# Nanobody changes against an RNase III domain-containing protein

The target was an RNase III domain-containing protein from Agaricineae.

Target sequence: MQRSVVALIHSRDFSFALPPLTQRAWPMLCDDLDRERLEFLGDALIGSAISEILFHCRPNEGPGFYTNARMVLVANSTFAHLMQKVGLFELCGTAKKAGDAFETVLAAFHHEFGPQAFQTYLRKSFSPLIESVGSACDRYQCV

Starting nanobody, numbered sequentially like the target: EVQLVESGGGVVQPGGSLRLSCVASRITYRLSWVAWYRQTPGNQRDWLATILRNGQKGYADSVKGRFTVSRDNAKNTVYLQMNSLRPEDTALYYCRDLSYDYWGQGTLVTVSS

Predicted complex (target, then binder):
């Protein structure tokens, strides 16, 4: 699962963009306390949205698929690879900081544009990654 | 240890312009998610503008239309162009790399006749 997701992210055929942000989000992203709260919220929001997408897109999977797929798709390392793909961060530091920044940006997007726009963005942006996880699981036993 | 270094501060008349620069103290550190702040004595630092490595930018309402953040990735430098300066813009100006929480020491801007 994870190896195929990382390979897809860095392939030439995969494109990714961060969601649009407006004036109301930028102050929150630049305030220490707001940024910490956005990281906290973003972790839960992304996990919830990915779980819902998996539930609807993969209705006939066996035990453990949904837990294993979500664990890979919302891993901080997965977010760090996405941030590397968009050229936003130097990866000379830690994957944790890059992943935390991803969660912060997505939480700010949810805050500004609401849950429907957030779900739509994630469904569109993560659809290739979700397909990659499903193909890997179909070939190999998921644990 | 990485520190950011601001420059370009000085004294200017109302309506004037200044351009501030932000660089890293170490040549190997590439600026990423950079924000500008300013601070007056006895007050908190106010966010002004942010620029991401990919060129996306945002501004505080108080400076929108007057200040422009930009970057030159080949020179590893972030700029703050300040136009139509007012006495209320008098402050110590800081840059910050939000990815690793590095700060500069600040550069003083004074707007007075």

All structures and shifts in binding described here came from a computer model's assessment of predicted interfaces, and none was measured.

## Contacts across the three CDRs

The first design combined W33Y in CDR1 with T50L in CDR2. With these changes, the binder was predicted to bind the target far less avidly than the starting nanobody. The binder's Trp33 had rested against the target's Leu29, Phe89 and Ala101, while its Thr50 lay against the target's Trp26 and Cys30. The variant could not be placed reliably on the target, so its contacts were unknown. Tyrosine offers less nonpolar surface than tryptophan, and leucine needs more room than threonine, so either could have spoiled the fit.

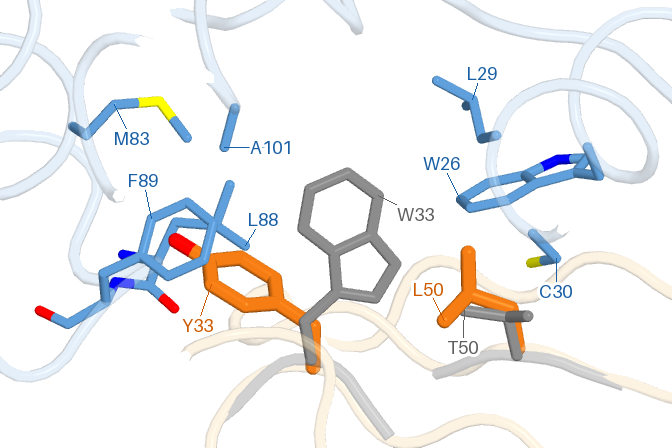
W33Y and T50L, laid onto the earlier pose near target Trp26, Leu29, Cys30, Phe89 and Ala101, with old side chains in gray, new ones in orange and target residues in blue. Only one of the repeated predictions is pictured each time, with dashes for its possible hydrogen bonds; a bond that most other predictions lack is treated as absent in the text.

The next design replaced two arginines, with R30N in CDR1 and R96H in CDR3. For binding to the target, the pair was predicted to be detrimental. The binder's Arg30 had leaned on the target's Glu90, and its Arg96 had formed a salt bridge with the target's Asp32, despite the like charge of target Arg35 nearby. No dependable binding pose emerged. Asparagine and histidine are shorter than arginine and largely uncharged, so the loss of positive charge beside two acidic residues was a plausible cause, though the two changes could not be separated.

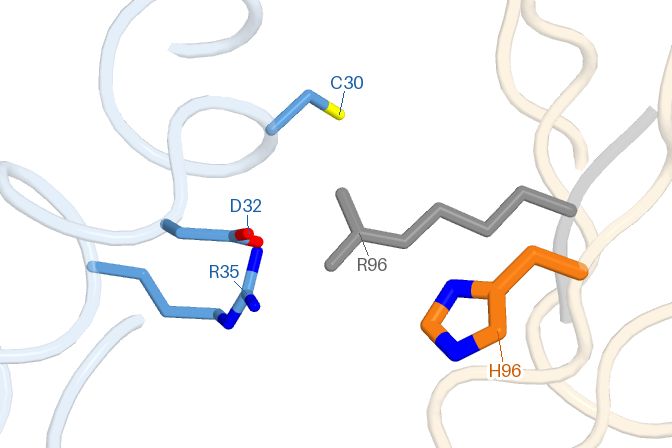
R96H beside target Cys30, Asp32 and Arg35.

The Y100R mutation in CDR3 was predicted to compromise affinity for the target severely. The binder's Tyr100 had lain against the target's Gly93 and Lys97 and hydrogen-bonded to the Gly93 backbone. With arginine there, the model found no convincing arrangement of the complex. The change removed a flat ring and brought a positive charge toward a lysine, and both probably suited this site poorly. The starting nanobody remained the best design so far.

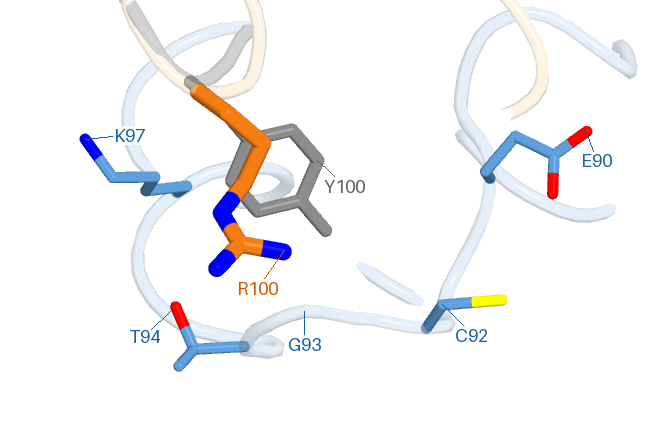
Y100R, overlaid on the earlier pose near target Glu90, Gly93 and Lys97.

## The surface around target Trp26 and Cys30

With S32A in CDR1 and T50V in CDR2, the binder was expected to bind the target more avidly. The binder's Ser32 had only grazed the target's Phe89 and Glu90, whereas Ala32 settled against target Leu88. Val50 kept threonine's contacts with the target's Trp26 and Cys30. Valine has nearly the shape of threonine, with a methyl in place of the hydroxyl, so both changes removed a polar group beside nonpolar surface. That may explain the gain, although neither was tested alone.

Neighbouring residues also adjusted. The binder's Trp33 left target Leu29 and reached Trp26 and Val105, its Tyr29 met target Glu90, and its Asp101 was no longer close to the like charge of target Asp32. This became the best design so far, and both changes were carried forward.

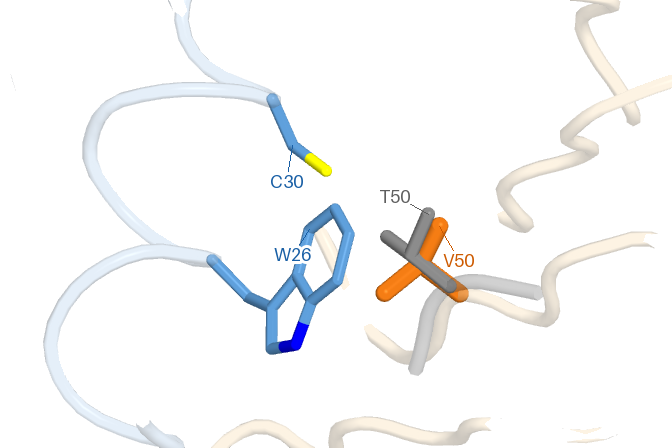
T50V beside target Trp26 and Cys30.

W33Y was then made by itself on this new background. For binding to the target, it was predicted to be strongly detrimental. The binder's Trp33 had been in contact with the target's Trp26 and Val105, and the tyrosine variant had no trustworthy pose. This design showed that W33Y could cause a large predicted loss without T50L. The hydrophobic patch seemed to need the broad double ring of tryptophan, and a smaller ring tipped with a hydroxyl was a poor substitute.

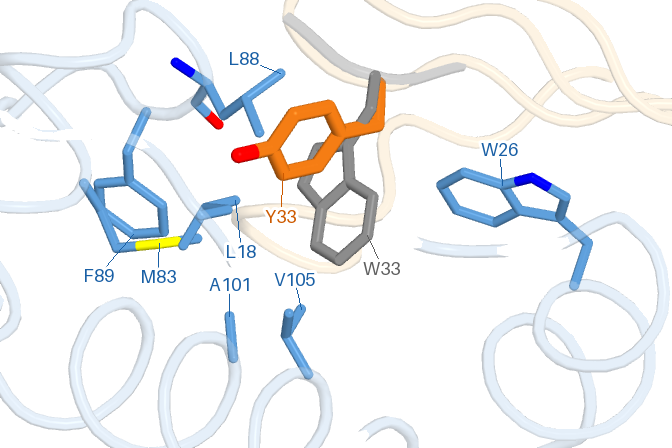
W33Y, superimposed on the earlier pose among target Trp26, Leu88, Phe89, Ala101 and Val105.

The G58S mutation in CDR2 was computed to compromise affinity for the target by a wide margin. The binder's Gly58 had made only glancing contact with the target's Gln23 and Trp26. Ser58 hydrogen-bonded to Gln23 and pressed against Trp26, so the contacts did not explain the loss. Glycine may have allowed a backbone shape or a close approach that serine hindered. An extra hydrogen bond was no guarantee of a better design.

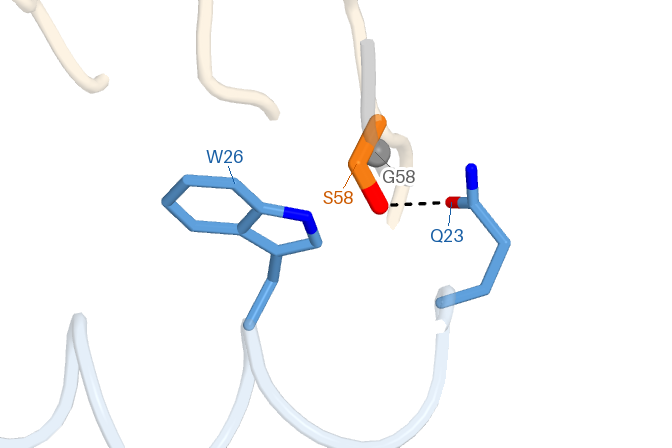
G58S beside target Gln23 and Trp26.

With A35S in CDR1 and Q56R in CDR2, the binder was predicted to bind much less avidly than the best design so far. The binder's Ala35 had just brushed the target's Cys30, and its Gln56 had lightly touched the target's Leu21 and Trp26. The variant's position on the target was too uncertain to interpret. Both changes added polarity near nonpolar residues, which may have been costly, but such faint contacts could not show which mattered.

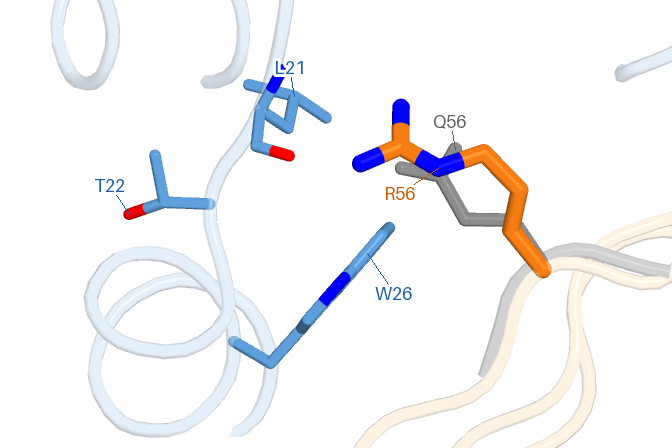
Q56R, laid onto the earlier pose near target Leu21, Thr22 and Trp26.

Another design paired V50L in CDR2 with Y102I in CDR3. For binding to the target, the combination was predicted to be highly detrimental. Leu50 touched the target's Trp26 and Cys30 just as valine had, while Ile102 lost tyrosine's marginal contact with target Cys92. Elsewhere, the binder's Trp33 gained target Ala101 and its Arg53 gained target Leu88, but its Tyr29 lost target Glu90 and Cys92, and its Ala32 lost Leu88.

The larger leucine may have nudged CDR1 out of place. Both designs containing Leu50 fared badly, but each carried a second change, so the case against it remained circumstantial.

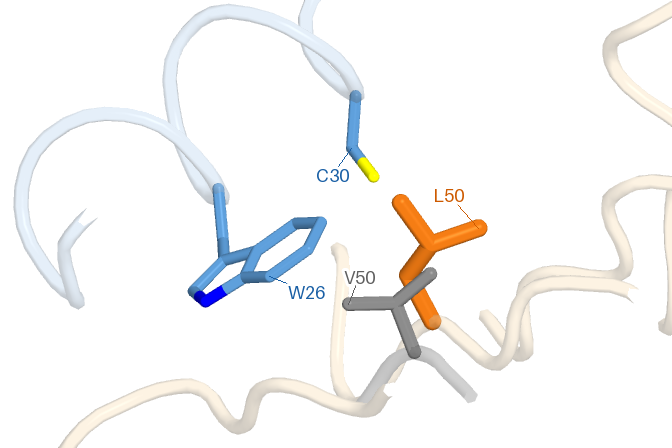
V50L beside target Trp26 and Cys30.

## The CDR2 turn and strand

Together, the R53I and N54T mutations were predicted to boost affinity for the target. The binder's Arg53 had formed a salt bridge with the target's Glu90 and a hydrogen bond to the backbone of target Gly87. Ile53 gave up both and only skimmed Gly87 and Leu88. Thr54 came lightly against target Val86, where asparagine had made no lasting contact. The binder's Tyr29 also lost target Glu90 and Cys92, and its Trp33 lost target Trp26.

The contacts did not account for the improvement. Less polar, beta-branched side chains may have suited the nonpolar target surface around Val86 and Leu88. Both changes were kept in the new best design so far.

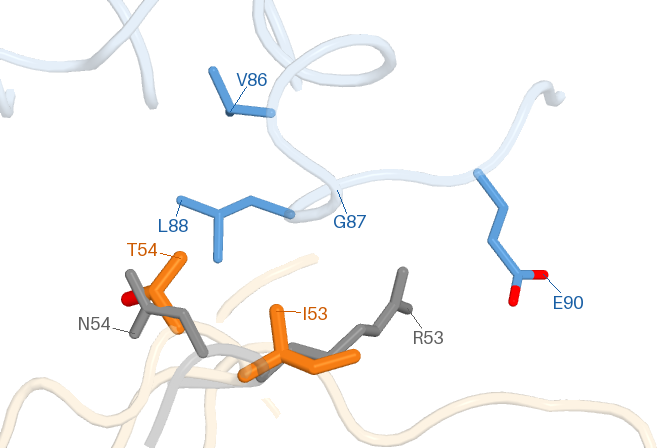
R53I and N54T beside target Val86, Gly87, Leu88 and Glu90.

With K57W, the binder was modelled as binding the target more avidly still. The binder's Lys57 had used its backbone to hydrogen-bond with the target's Gln23 and Trp26. Trp57 preserved those bonds and added side-chain contact with Gln23. The binder's Thr54 now rested on target Leu88, and its Arg96 was no longer close to target Arg35. Because the hydrogen bonds came from the backbone, the side chain could be exchanged, and the broad ring probably helped by covering more surface. K57W was carried forward into the best design so far.

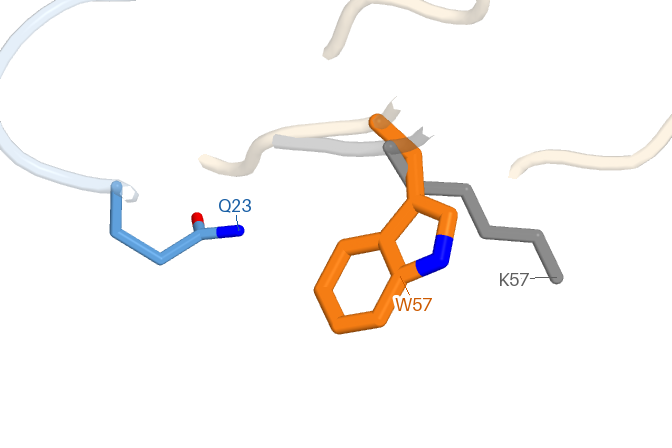
K57W beside target Gln23.

## CDR3 and the edges of CDR1 and CDR2

For binding to the target, D101G in CDR3 was predicted to be very detrimental. The binder's Asp101 had only a slight contact with the target's Lys97, and glycine made no stable one. The larger losses lay elsewhere: the binder's Ser99 lost its hydrogen bond to the backbone of target Leu88, its Tyr100 left target Phe89, and its Trp33 left Leu88. Aspartate may have held CDR3 in a shape that flexible glycine could not maintain.

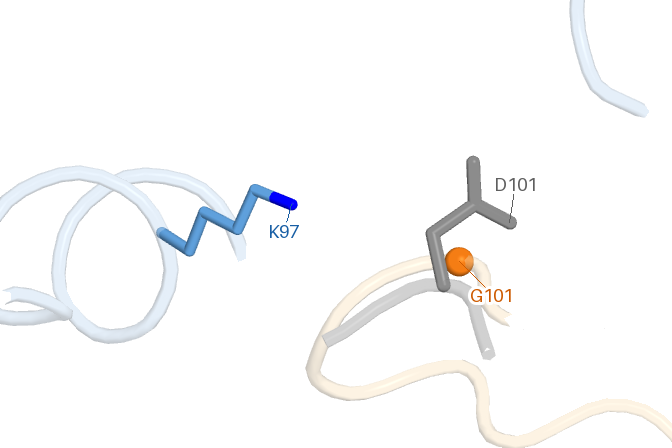
D101G near target Lys97.

The T54D and Y100F mutations, made together, were expected to compromise affinity for the target sharply. Asp54 lost threonine's contact with the target's Leu88. The binder's Tyr100 had nestled among target Phe89, Cys92, Gly93 and Lys97 and hydrogen-bonded to the backbone of Glu90 and Cys92, whereas Phe100 retained only Phe89. The binder's Trp33 also lost target Leu88, and its Ser99 lost target Phe89.

The tyrosine hydroxyl probably anchored the ring in the target loop, consistent with the earlier Y100R result. However, a negative charge beside target Leu88 could also have contributed.

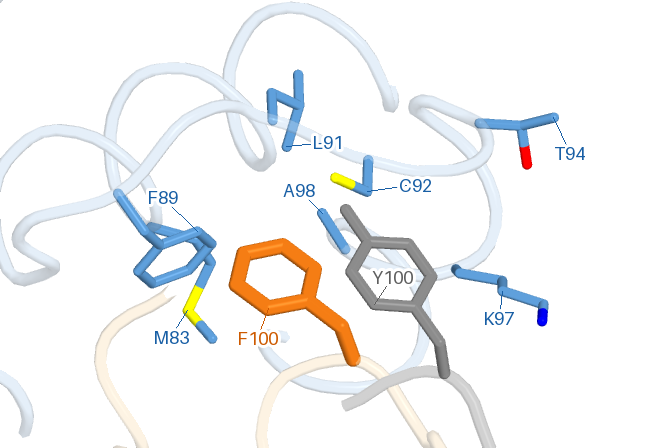
Y100F near target Phe89, Cys92, Thr94 and Lys97.

With T28K in CDR1, the binder was predicted to bind the target about as well as before. The binder's Thr28 had scarcely reached the target's Glu90, and Lys28 formed no persistent contact. The side chain probably faced solvent, where an opposite charge in the general vicinity of a glutamate achieved little. The change was not kept.

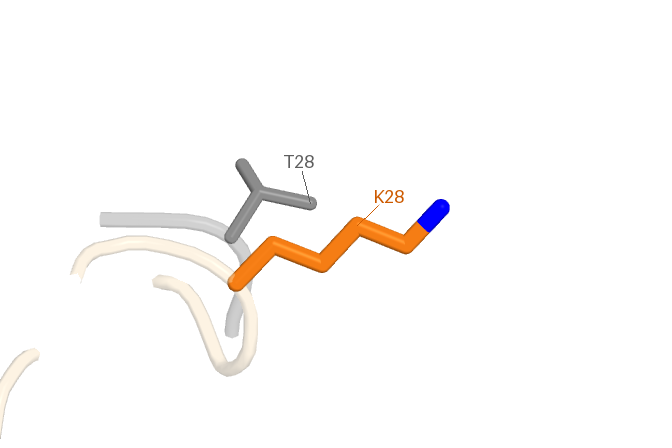
T28K, with no target residue close enough to be drawn.

A further design joined Y29F in CDR1 with L52Y in CDR2. For binding to the target, this pair was computed to be markedly detrimental. The binder's Tyr29 had touched the target's Cys92, and its Leu52 had sat against the target's Trp26 and Leu88. The variant adopted a different pose, with Phe29 against target Thr22, and Tyr52 against target Met28 and hydrogen-bonded to the backbone of target Trp26. These contacts reflected a relocated binder. Tyrosine may have been too bulky for leucine's place, but Y29F could not be ruled out as a cause.

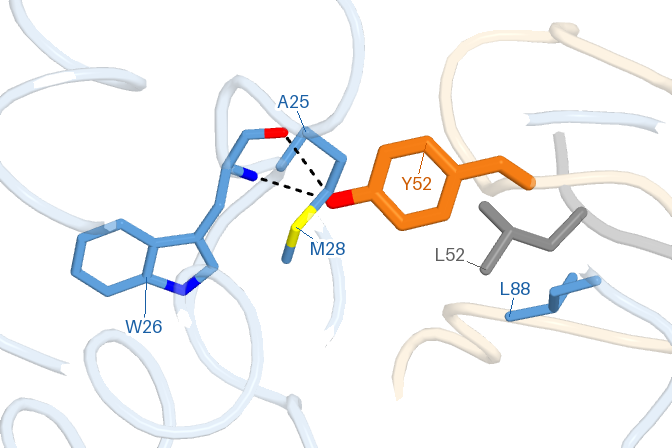
L52Y with target Ala25, Trp26, Met28 and Leu88.

The L98S mutation in CDR3 was predicted to compromise affinity for the target greatly. The binder's Leu98 had lain along the target's Arg35 and hydrogen-bonded to it through its own backbone. The serine variant yielded no reliable complex. Serine could in principle keep that backbone bond, so the likelier loss was leucine's nonpolar contact with the long arginine side chain.

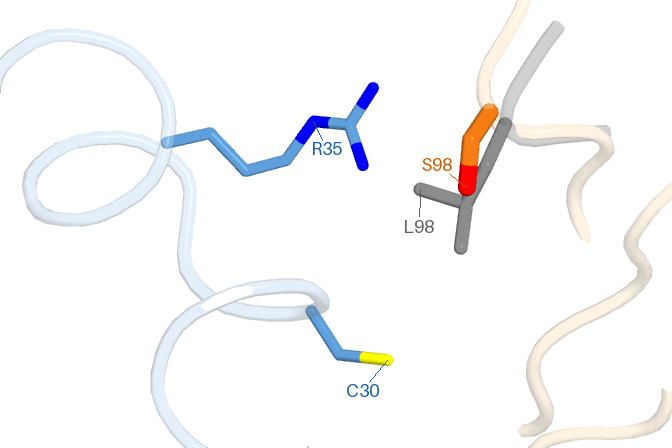
L98S, overlaid on the earlier pose near target Cys30 and Arg35.

## What this target wants from a binder

The best design overall carried S32A, T50V, R53I, N54T and K57W. It was predicted to bind far better than the starting nanobody, and its interface was modelled with confidence.

Final sequence: EVQLVESGGGVVQPGGSLRLSCVASRITYRLAWVAWYRQTPGNQRDWLAVILITGQWGYADSVKGRFTVSRDNAKNTVYLQMNSLRPEDTALYYCRDLSYDYWGQGTLVTVSS

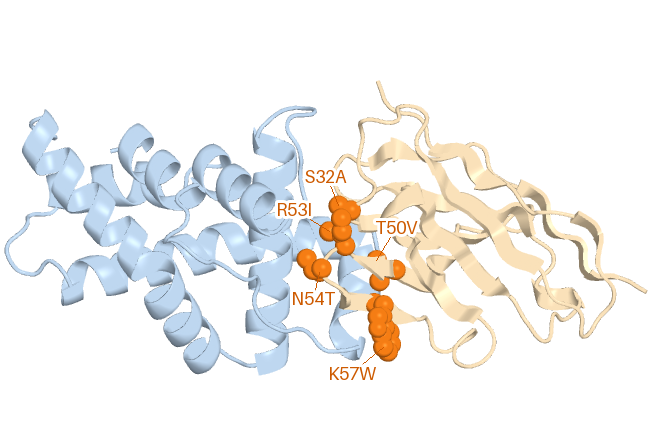
The final complex, with the target in pale blue, the binder in pale orange and the side chains that differ from the start as orange spheres.

The predictions favored a closely fitted, nonpolar centre. The binder's Trp33 covered the target's Leu88, Phe89, Ala101 and Val105, and had the clearest need for a large ring. Framework Trp47, Val50 and Leu52 surrounded target Trp26, while Ala32 and Thr54 lay against target Leu88. Compact side chains were favored at binder positions 32, 50 and 54, with isoleucine accepted at 53, although these changes were only tested in pairs.

Around that centre, the predictions favored keeping specific anchors. The binder's Tyr100 supplied a ring and hydrogen bonds to the target loop from Phe89 to Gly93, and its Leu98 supplied nonpolar contact with target Arg35. Its Arg30 and Arg96 formed salt bridges with target Glu90 and Asp32, respectively. The backbone of binder residues 57 and 59 bonded to target Gln23, with tryptophan preferred over lysine at 57.

The predictions argued most directly against tyrosine at binder position 33, serine at 58 or 98, arginine at 100 and glycine at 101. Paired changes also cast doubt on extra bulk at 50 or 52, added polarity at 35, 54 or 56, and loss of the Tyr100 hydroxyl. Overall, they favored adding nonpolar contact that fitted the existing pose, while preserving Gly58 and Asp101, which hardly touched the target but may have held their loops in shape.